# Arginine 38 and Its Neighbors: An Antibody Fv on a PqqD Family Protein

Arginine 38 stands out at this site: a positive charge on a strand of the target, with glutamate 37 on one side and tyrosines 39 and 40 on the other. The target is a PqqD family protein from Xanthomonadales, and the binder is an antibody Fv. Binder residues carry the prefix H: (heavy chain) or L: (light chain), and target residues carry none. Numbering runs sequentially along each chain, so it won't match standard antibody schemes.

Target sequence: MTASATKITLASRVRPSASALIQPTGDEAIVLDITGERYYGLNEVGARLWALLISNPLLEDAHHRLLDEYTVTASDLERDLITIVDHLAEAGLVSVD

Starting binder: VH: QVQLVQSGAEVKKPGSSVKVSCKASGGTLRNLIISWVRQAPGQGLEWMGWIIPIFGITNYAQKFQGRVIITADESSNTAYMELNSLKSEDTAVYYCAKHPFRNYKFIRDLGSGYFDIWGQGTMVTVSS VL: DIVLTQTPLSLPVSLGDQASISCRSSQSQLNRRRRHYYHWYLQKPGQSPKLLIYKASNRASGVPDRFSGSGSGTDFTLKISRVEAEDLGVYFCSQDRGISSYTFGAGTKLELK

Backbone model:
């Protein structure tokens, strides 16, 4: 993990780590970080975000897709997405560029 | 603050089984990660396994695989550890302990590796 | 198989002494990308173990600042700057490898001379 503080925005590209394996469990998911040997639980929104980022790493595109899928304001969703990406990056589960 | 209260001491014969309970208070068991650790008299600590109740997942130390069963009952807010085919070497204090549970808005860390809250311990004596 | 070797196994002290306890892991060849965390516990006579230090150097809630942890790789140290009577007991280091296993050292008994 670099020491550089990266500000996450909707323009960020977010890529799930190659060392992270996901197993769906209903609408939620378990992520195994093979490198760190840690389990993480993702709730329904987190699991959906993960799936969207696998196919397209641009956070803005995931934001657009999730606005169509959930009853939420654009600004609230933006704040939530930045928060979850920040936590995923802190856990080493995604890279941000 | 979560507290973990264990069942009382037991005396068992070799070849029998024991089931120790660990009742949570101040928190919901479903949201905890519980490990079992034992300590033979005058000896150190030995990890036996853990359970993640929300996903129904268990993991057992290799030494105990096939003899230990760790379960959780949400209705009673209680975790259990059952150890089968007891031997005199199984005489020990058995502890349940919880892992820290970091619950972010969308992510739960399910595999933290330190034990921040411990039960009081249950002495199990195996003697003929 | 990971073995944690604590030294010393017994540490006699006078109140007010500095104390230092070492913990060494047998796995010096571990994957460099793995996060292996080391923790310290104190078990006072007749009590359950209690967390002192997590992730090598972080003090648990309520732990006095006379306790400090340090180290990297396979060599870790717990220091007590001025031993008090309440610090007496057995100190265990542990290594956490996440979902794989949790290993404890054999313990170091801190006791009065």

Every structure here, and every gain, loss or tie, was computed, not measured.

## CDR-L1 beside arginine 38

Step 1 made one mutation in CDR-L1, L:arginine 35 to aspartate. As a result of it, predicted affinity increased, and the mutant became the incumbent. The starting design had no trustworthy modelled pose, so the old contacts of L:Arg35 are unknown. The new L:Asp35 had no lasting contact with the target. Contacts therefore don't explain the gain, though one fewer positive charge in an arginine-rich loop may have suited a site containing Arg38.

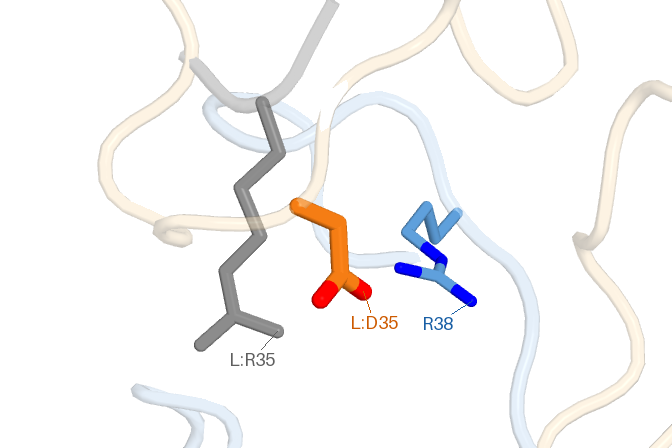
L:arginine 35 to aspartate, with the old side chain gray, the new one orange and the target's Arg38 blue. The close-ups each come from a single predicted structure, whose polar contacts are dashed; a bond that most other predictions lack is treated as absent in the text.

## The tip of CDR-H3 and the helices

Step 2 changed two neighbors in CDR-H3, H:phenylalanine 106 to tryptophan and H:isoleucine 107 to phenylalanine. Per the model, the pair probably enhanced recognition of the target, and it was carried forward. H:Phe106 had lain against Asn43, Val45, Asp80 and Ile84; H:Trp106 kept these and added Leu77 and Leu81. H:Phe107 kept Tyr40, Leu42, His87 and Leu88 and added Ile84 and Leu93. The larger aromatic side chains probably buried more nonpolar surface, but the step can't divide the credit between them.

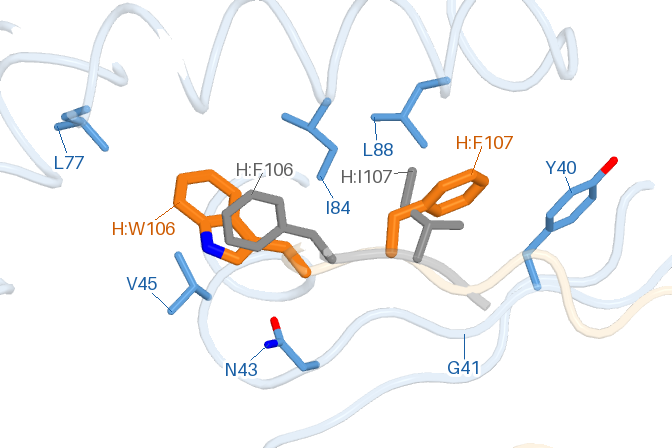
H:phenylalanine 106 to tryptophan and H:isoleucine 107 to phenylalanine, near Val45, Leu77, Ile84 and Leu88.

## From threonine 25 to arginine 38

Step 3 combined H:phenylalanine 55 to histidine (CDR-H2), H:proline 100 to histidine and H:serine 112 to aspartate (both CDR-H3), and L:isoleucine 99 to threonine (CDR-L3). The takeaway for this set: predicted binding improved, and the incumbent changed. H:His55 gave up contact with Ala29 but hydrogen-bonded to Thr25. H:Asp112 formed a salt bridge with Arg38, where serine had only grazed the strand. L:Thr99 exchanged nonpolar contact with Tyr39 for hydrogen bonds to Glu37. H:His100, like the proline, touched nothing. Better matching of polar and charged groups may explain the gain, which belongs to the set as a whole.

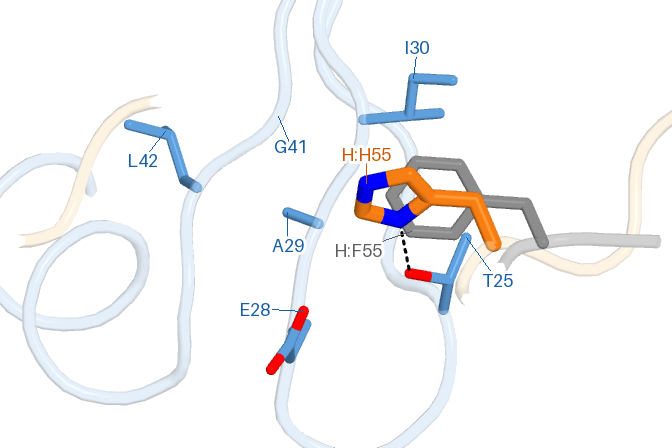
H:phenylalanine 55 to histidine, near Thr25, Ala29 and Ile30.

## Tyrosines 39 and 40, with glutamate 37

Step 4 tested H:leucine 110 to serine (CDR-H3), L:arginine 32 to tyrosine (CDR-L1), and L:glycine 98 to alanine and L:serine 100 to tyrosine (both CDR-L3). Should the binder carry all four, its predicted affinity would fall sharply, so the incumbent stayed. H:Leu110 had lain against Tyr39 and Tyr40, with a backbone pairing to Tyr39; H:Ser110 reached only Tyr39. L:Arg32 lost a hydrogen bond to the backbone of Ala91, and L:Tyr100 lost the one serine had made to Glu37. L:Gly98 had made only slight contact, and alanine made none. The whole pose shifted, breaking the salt bridges of H:Asp109 and H:Asp112 with Arg38. Small, polar serine probably covered the tyrosines poorly, but no single mutation can be blamed.

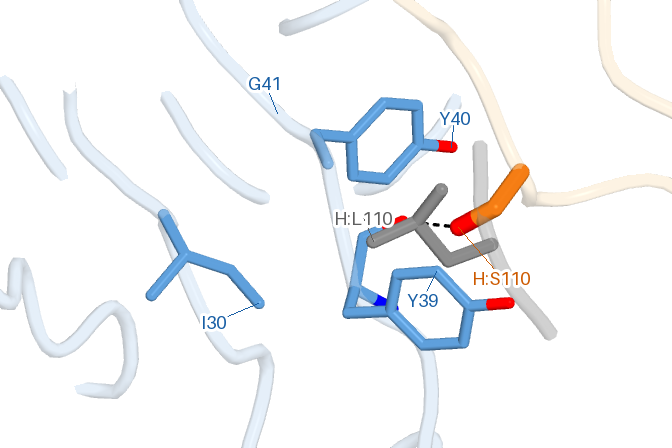
H:leucine 110 to serine, near Ile30, Tyr39 and Tyr40.

Step 5 paired H:threonine 28 to serine (CDR-H1) with L:serine 100 to proline (CDR-L3). With both, the binder was predicted to grip the target much worse, and the incumbent was kept. Position H:28 had no lasting contact before or after. L:Ser100 had hydrogen-bonded to Glu37, and proline, lacking a hydroxyl, probably could not replace that bond. Nearby, L:Thr99 lost its backbone pairing with Glu37, and H:Gly111 its backbone hydrogen bond to Arg38.

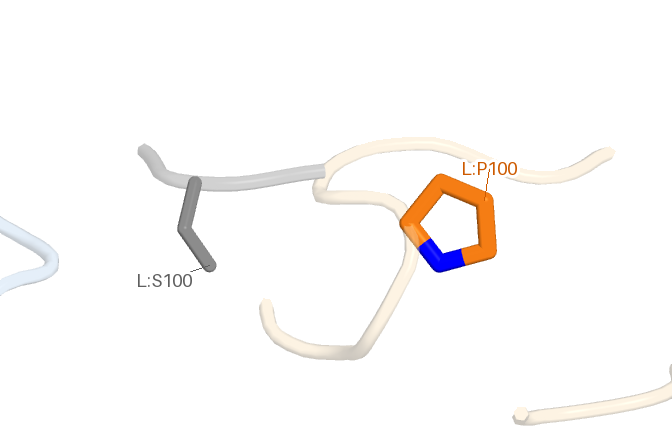
L:serine 100 to proline, with no target residue close enough to be drawn.

Step 6 joined H:arginine 108 to proline and H:leucine 110 to isoleucine (CDR-H3) with L:asparagine 31 to lysine and L:tyrosine 37 to asparagine (CDR-L1). As a result of this set, predicted affinity decreased greatly, and the incumbent stood. H:Arg108 had formed a salt bridge with Glu28 and a backbone pairing with Gly41, while the two light-chain residues had made only slight contact. The variant gave no reliable pose, so its new contacts can't be read. Uncharged proline could not have paired with Glu28, a plausible part of the loss.

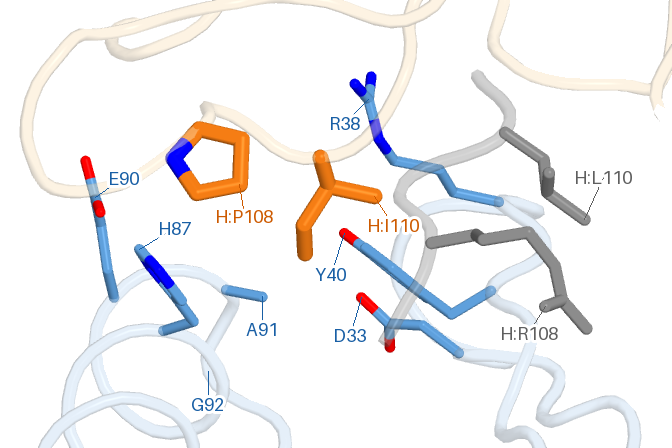
H:arginine 108 to proline and H:leucine 110 to isoleucine, laid onto the earlier pose near Arg38, Tyr40 and His87.

Step 7 took H:isoleucine 57 to methionine (CDR-H2), H:leucine 110 to isoleucine and H:aspartate 112 to leucine (CDR-H3), and L:arginine 33 to valine (CDR-L1). Per the model, the set probably impaired recognition of the target, and the incumbent remained. H:Met57 covered Ile30 and Tyr39 as isoleucine had. H:Ile110 still touched both tyrosines but lost the backbone pairing. L:Val33 took a positive charge away from Arg38, yet H:Leu112 also gave up the salt bridge there. Losing that attraction may have outweighed the relief.

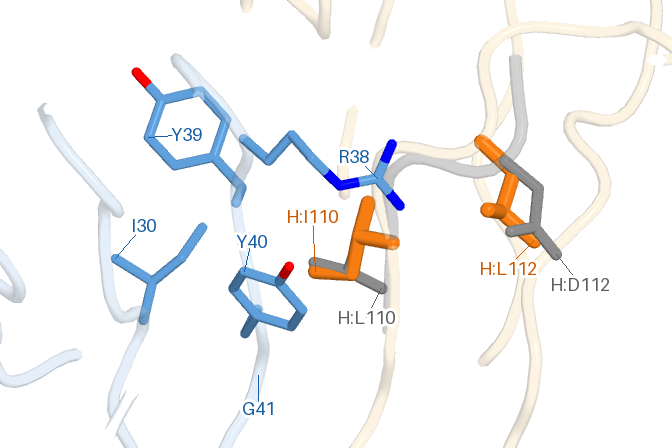
H:leucine 110 to isoleucine and H:aspartate 112 to leucine, near Arg38, Tyr39 and Tyr40.

## The start of CDR-H3, and CDR-L1 again

Step 8 made a single mutation, H:histidine 99 to valine, at the start of CDR-H3. The takeaway: predicted binding held steady, and the incumbent was retained. Neither side chain had lasting contact with the target. Small changes appeared elsewhere, including loss of the salt bridge between H:Asp109 and Arg38, but the contacts don't show why the total came out even.

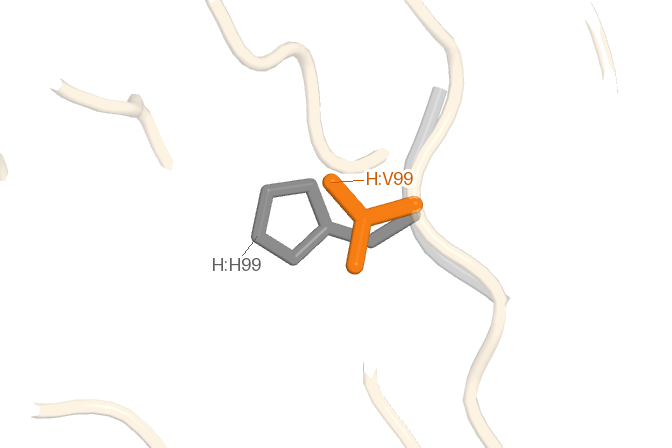
H:histidine 99 to valine, with no target residue close enough to be drawn.

Step 9 also stood alone: L:arginine 32 to glutamine in CDR-L1. Should the binder carry it, its predicted affinity would hold about steady; the incumbent was unchanged. The arginine's hydrogen bond to the backbone of Ala91 disappeared, and glutamine made no lasting contact instead. That bond was probably worth little.

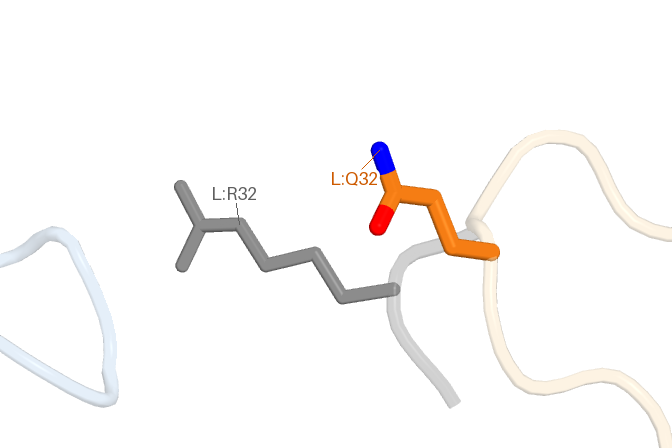
L:arginine 32 to glutamine, with no target residue close enough to be drawn.

## Glutamate 28 and aspartate 80

Step 10 set H:phenylalanine 107 to isoleucine, H:arginine 108 to tyrosine and H:glycine 111 to asparagine (CDR-H3) beside L:aspartate 96 to asparagine (CDR-L3). With these four, the binder was predicted to grip the target worse, and the incumbent held its place. H:Ile107 lost Ile84, His87 and Leu93. H:Tyr108 kept Gly41 but not the salt bridge with Glu28. H:Asn111 found new contacts with Arg38 and Tyr39, while L:96 had none either way. The smaller side chain at H:107 and the missing charge at H:108 are both plausible causes.

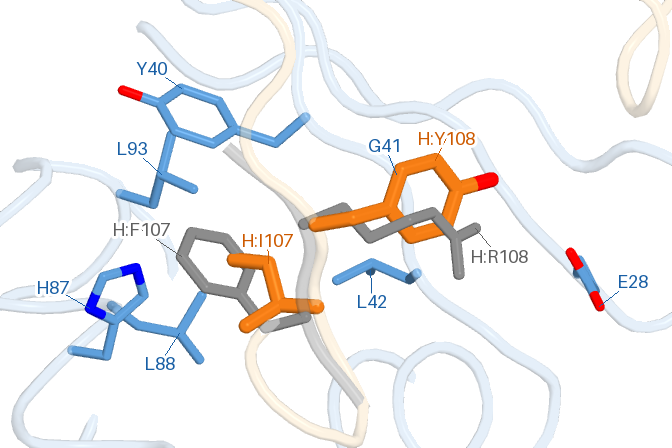
H:phenylalanine 107 to isoleucine and H:arginine 108 to tyrosine, near Glu28, Leu42, His87 and Leu93.

Step 11 introduced H:lysine 105 to aspartate (CDR-H3) and L:serine 100 to arginine (CDR-L3). As a result, predicted affinity decreased, and the incumbent stayed. H:Lys105 had formed a salt bridge with Asp80; H:Asp105, carrying the same charge as Asp80, only brushed Ile84. L:Arg100 gained a salt bridge with Glu37. The lost charge pairing at Asp80 probably mattered more, though the two mutations weren't separated.

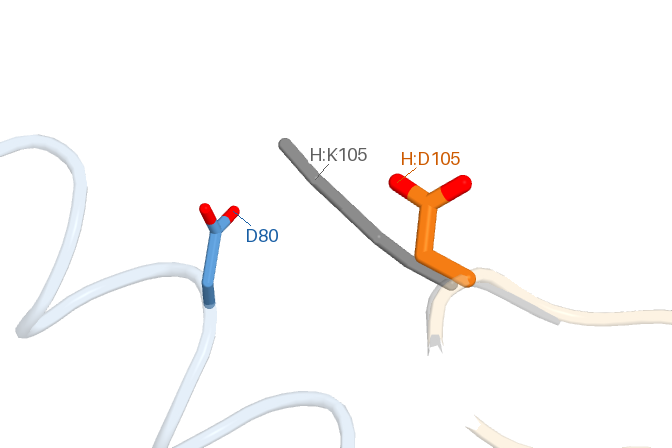
H:lysine 105 to aspartate, near Asp80.

## CDR-H1, and CDR-H3 near arginine 38

Step 12 combined H:isoleucine 33 to leucine (CDR-H1) with H:arginine 102 to serine (CDR-H3). Per the model, the pair probably enhanced recognition of the target and became the incumbent. Position H:33 had no lasting contact in either form. H:Arg102 had put a like charge close to Arg38, and H:Ser102 touched nothing. Relief of repulsion is a possible reason, but the step doesn't isolate it.

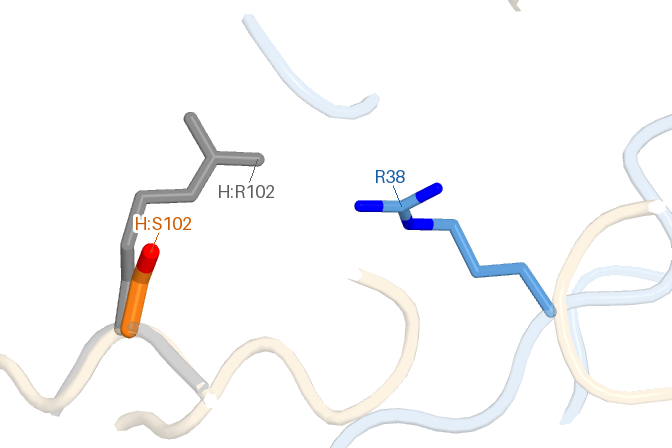
H:arginine 102 to serine, near Arg38.

## Threonine 25, histidine 87 and glutamate 90

Step 13 put H:histidine 55 to phenylalanine (CDR-H2) with L:asparagine 31 to alanine (CDR-L1). The takeaway: predicted binding deteriorated badly, and the incumbent stayed. H:Phe55 kept Thr25, Ala29 and Ile30 and added Gly41, but lost the hydrogen bond to Thr25. Position L:31 had no lasting contact either way. The extra nonpolar contact apparently didn't repay the lost polar one.

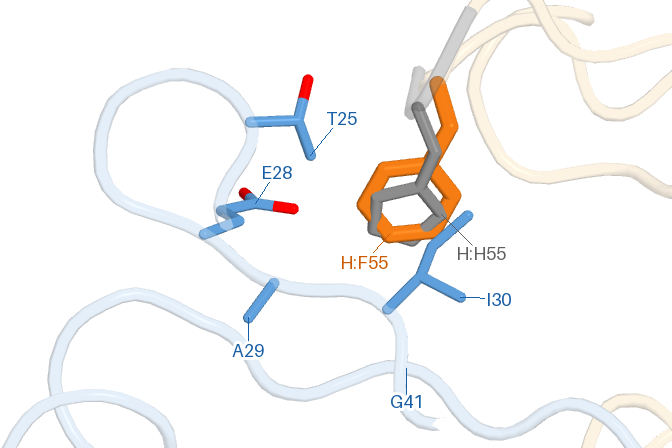
H:histidine 55 to phenylalanine, near Thr25, Ala29, Ile30 and Gly41.

Step 14 made H:serine 102 to arginine and H:tyrosine 104 to methionine, both in CDR-H3. Should the binder carry both, its predicted affinity would fall, so the incumbent was kept. H:Arg102 gained a salt bridge with Glu90, and H:Met104 still lay against His87. However, H:Phe107 lost Leu42, and L:Thr99 lost its side-chain bond to the backbone of Glu37. Loss of the aromatic ring at H:104 may have contributed.

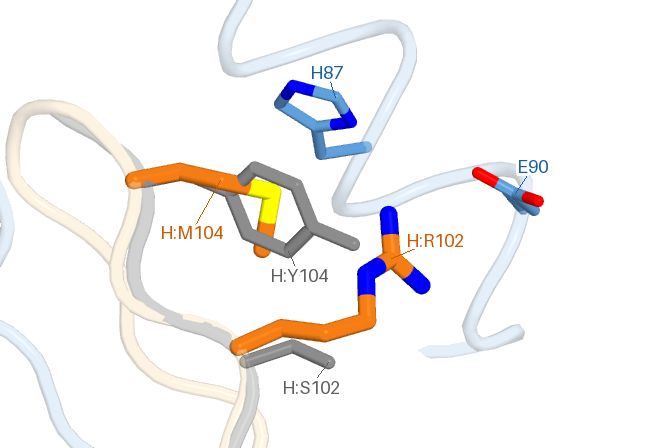
H:serine 102 to arginine and H:tyrosine 104 to methionine, near His87 and Glu90.

Step 15 tried H:serine 102 to arginine again, now with L:asparagine 31 to aspartate (CDR-L1). With this pair, the binder was predicted to grip the target about the same, and the incumbent didn't change. H:Arg102 again sat near Arg38, while L:Asp31 made no lasting contact. The like charge therefore seems to cost little, unless L:Asp31 offset it, which weakens the repulsion argument from step 12.

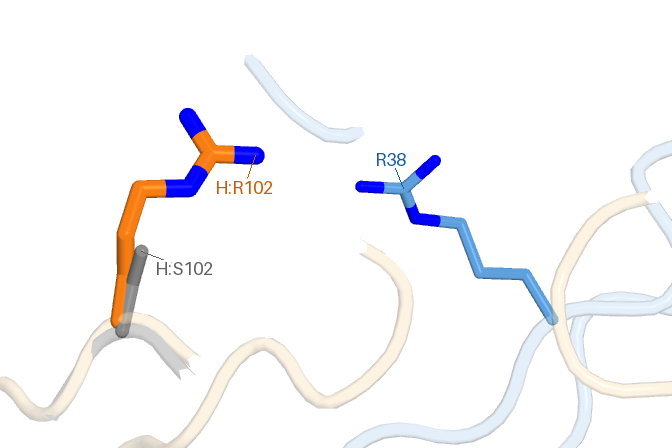
H:serine 102 to arginine, near Arg38.

## Histidine 87 and leucine 93

Step 16 gathered H:phenylalanine 107 to leucine and H:leucine 110 to isoleucine (CDR-H3), L:arginine 34 to glutamate (CDR-L1) and L:arginine 97 to lysine (CDR-L3). As a result of the set, predicted affinity decreased greatly, and the incumbent remained. H:Leu107 lost His87 and Leu93, and H:Ile110 lost Tyr39's side of its contact surface. L:Glu34 removed a like charge near Arg38, but L:Lys97 lost the salt bridge with Glu37. Leucine's smaller, nonaromatic side chain probably filled the site less well, though the blame is shared.

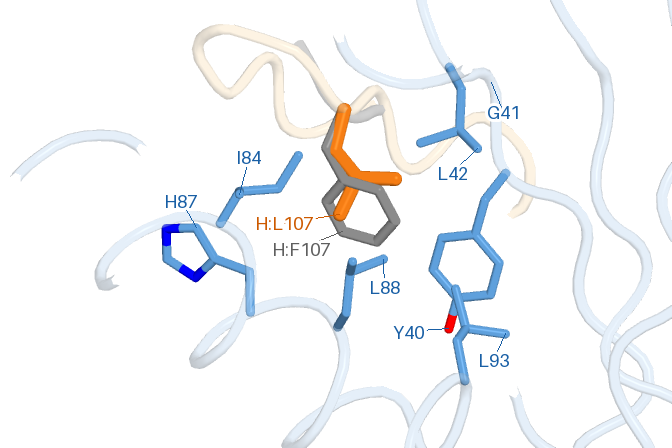
H:phenylalanine 107 to leucine, near Tyr40, Leu42, His87 and Leu93.

The best design overall was the incumbent from step 12, predicted to bind far better than the start.

Best binder: VH: QVQLVQSGAEVKKPGSSVKVSCKASGGTLRNLLISWVRQAPGQGLEWMGWIIPIHGITNYAQKFQGRVIITADESSNTAYMELNSLKSEDTAVYYCAKHHFSNYKWFRDLGDGYFDIWGQGTMVTVSS VL: DIVLTQTPLSLPVSLGDQASISCRSSQSQLNRRRDHYYHWYLQKPGQSPKLLIYKASNRASGVPDRFSGSGSGTDFTLKISRVEAEDLGVYFCSQDRGTSSYTFGAGTKLELK

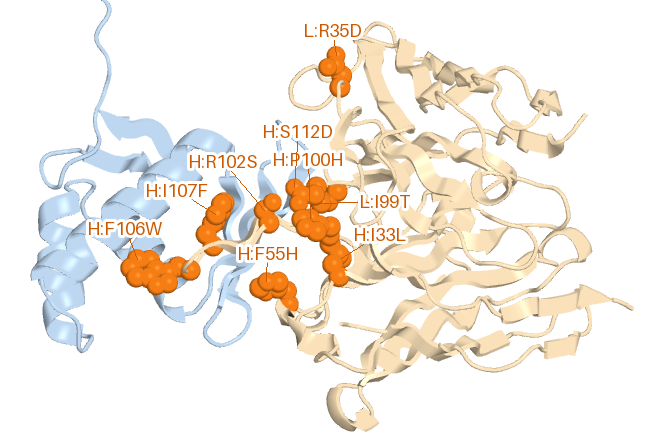
The whole complex, with the target pale blue, the binder pale orange and the side chains that differ from the start shown as orange spheres.

## What this target wants from a binder

The predictions favor a CDR-H3 that carries most of the interface. They favor large aromatics at H:106 and H:107, against the nonpolar helix residues and Leu42. At H:107, isoleucine and leucine appeared only in weaker sets. Leucine suits H:110, beside Tyr39 and Tyr40; serine and isoleucine there always came with losses, but never alone.

Charges should oppose the target's: lysine at H:105 for Asp80, arginine at H:108 for Glu28, and aspartate at H:112 for Arg38. Histidine is favored over phenylalanine at H:55, beside Thr25. On the light chain, threonine at L:99, serine at L:100 and arginine at L:97 all serve Glu37, and every replacement tried at L:100 came in a set that lost.

The predictions advise against reversing or removing those charges, and against trading a fitted polar contact for bulk. Fewer positive charges near Arg38 may help, but the evidence is mixed. H:99 and L:32 appear tolerant of the single changes tried.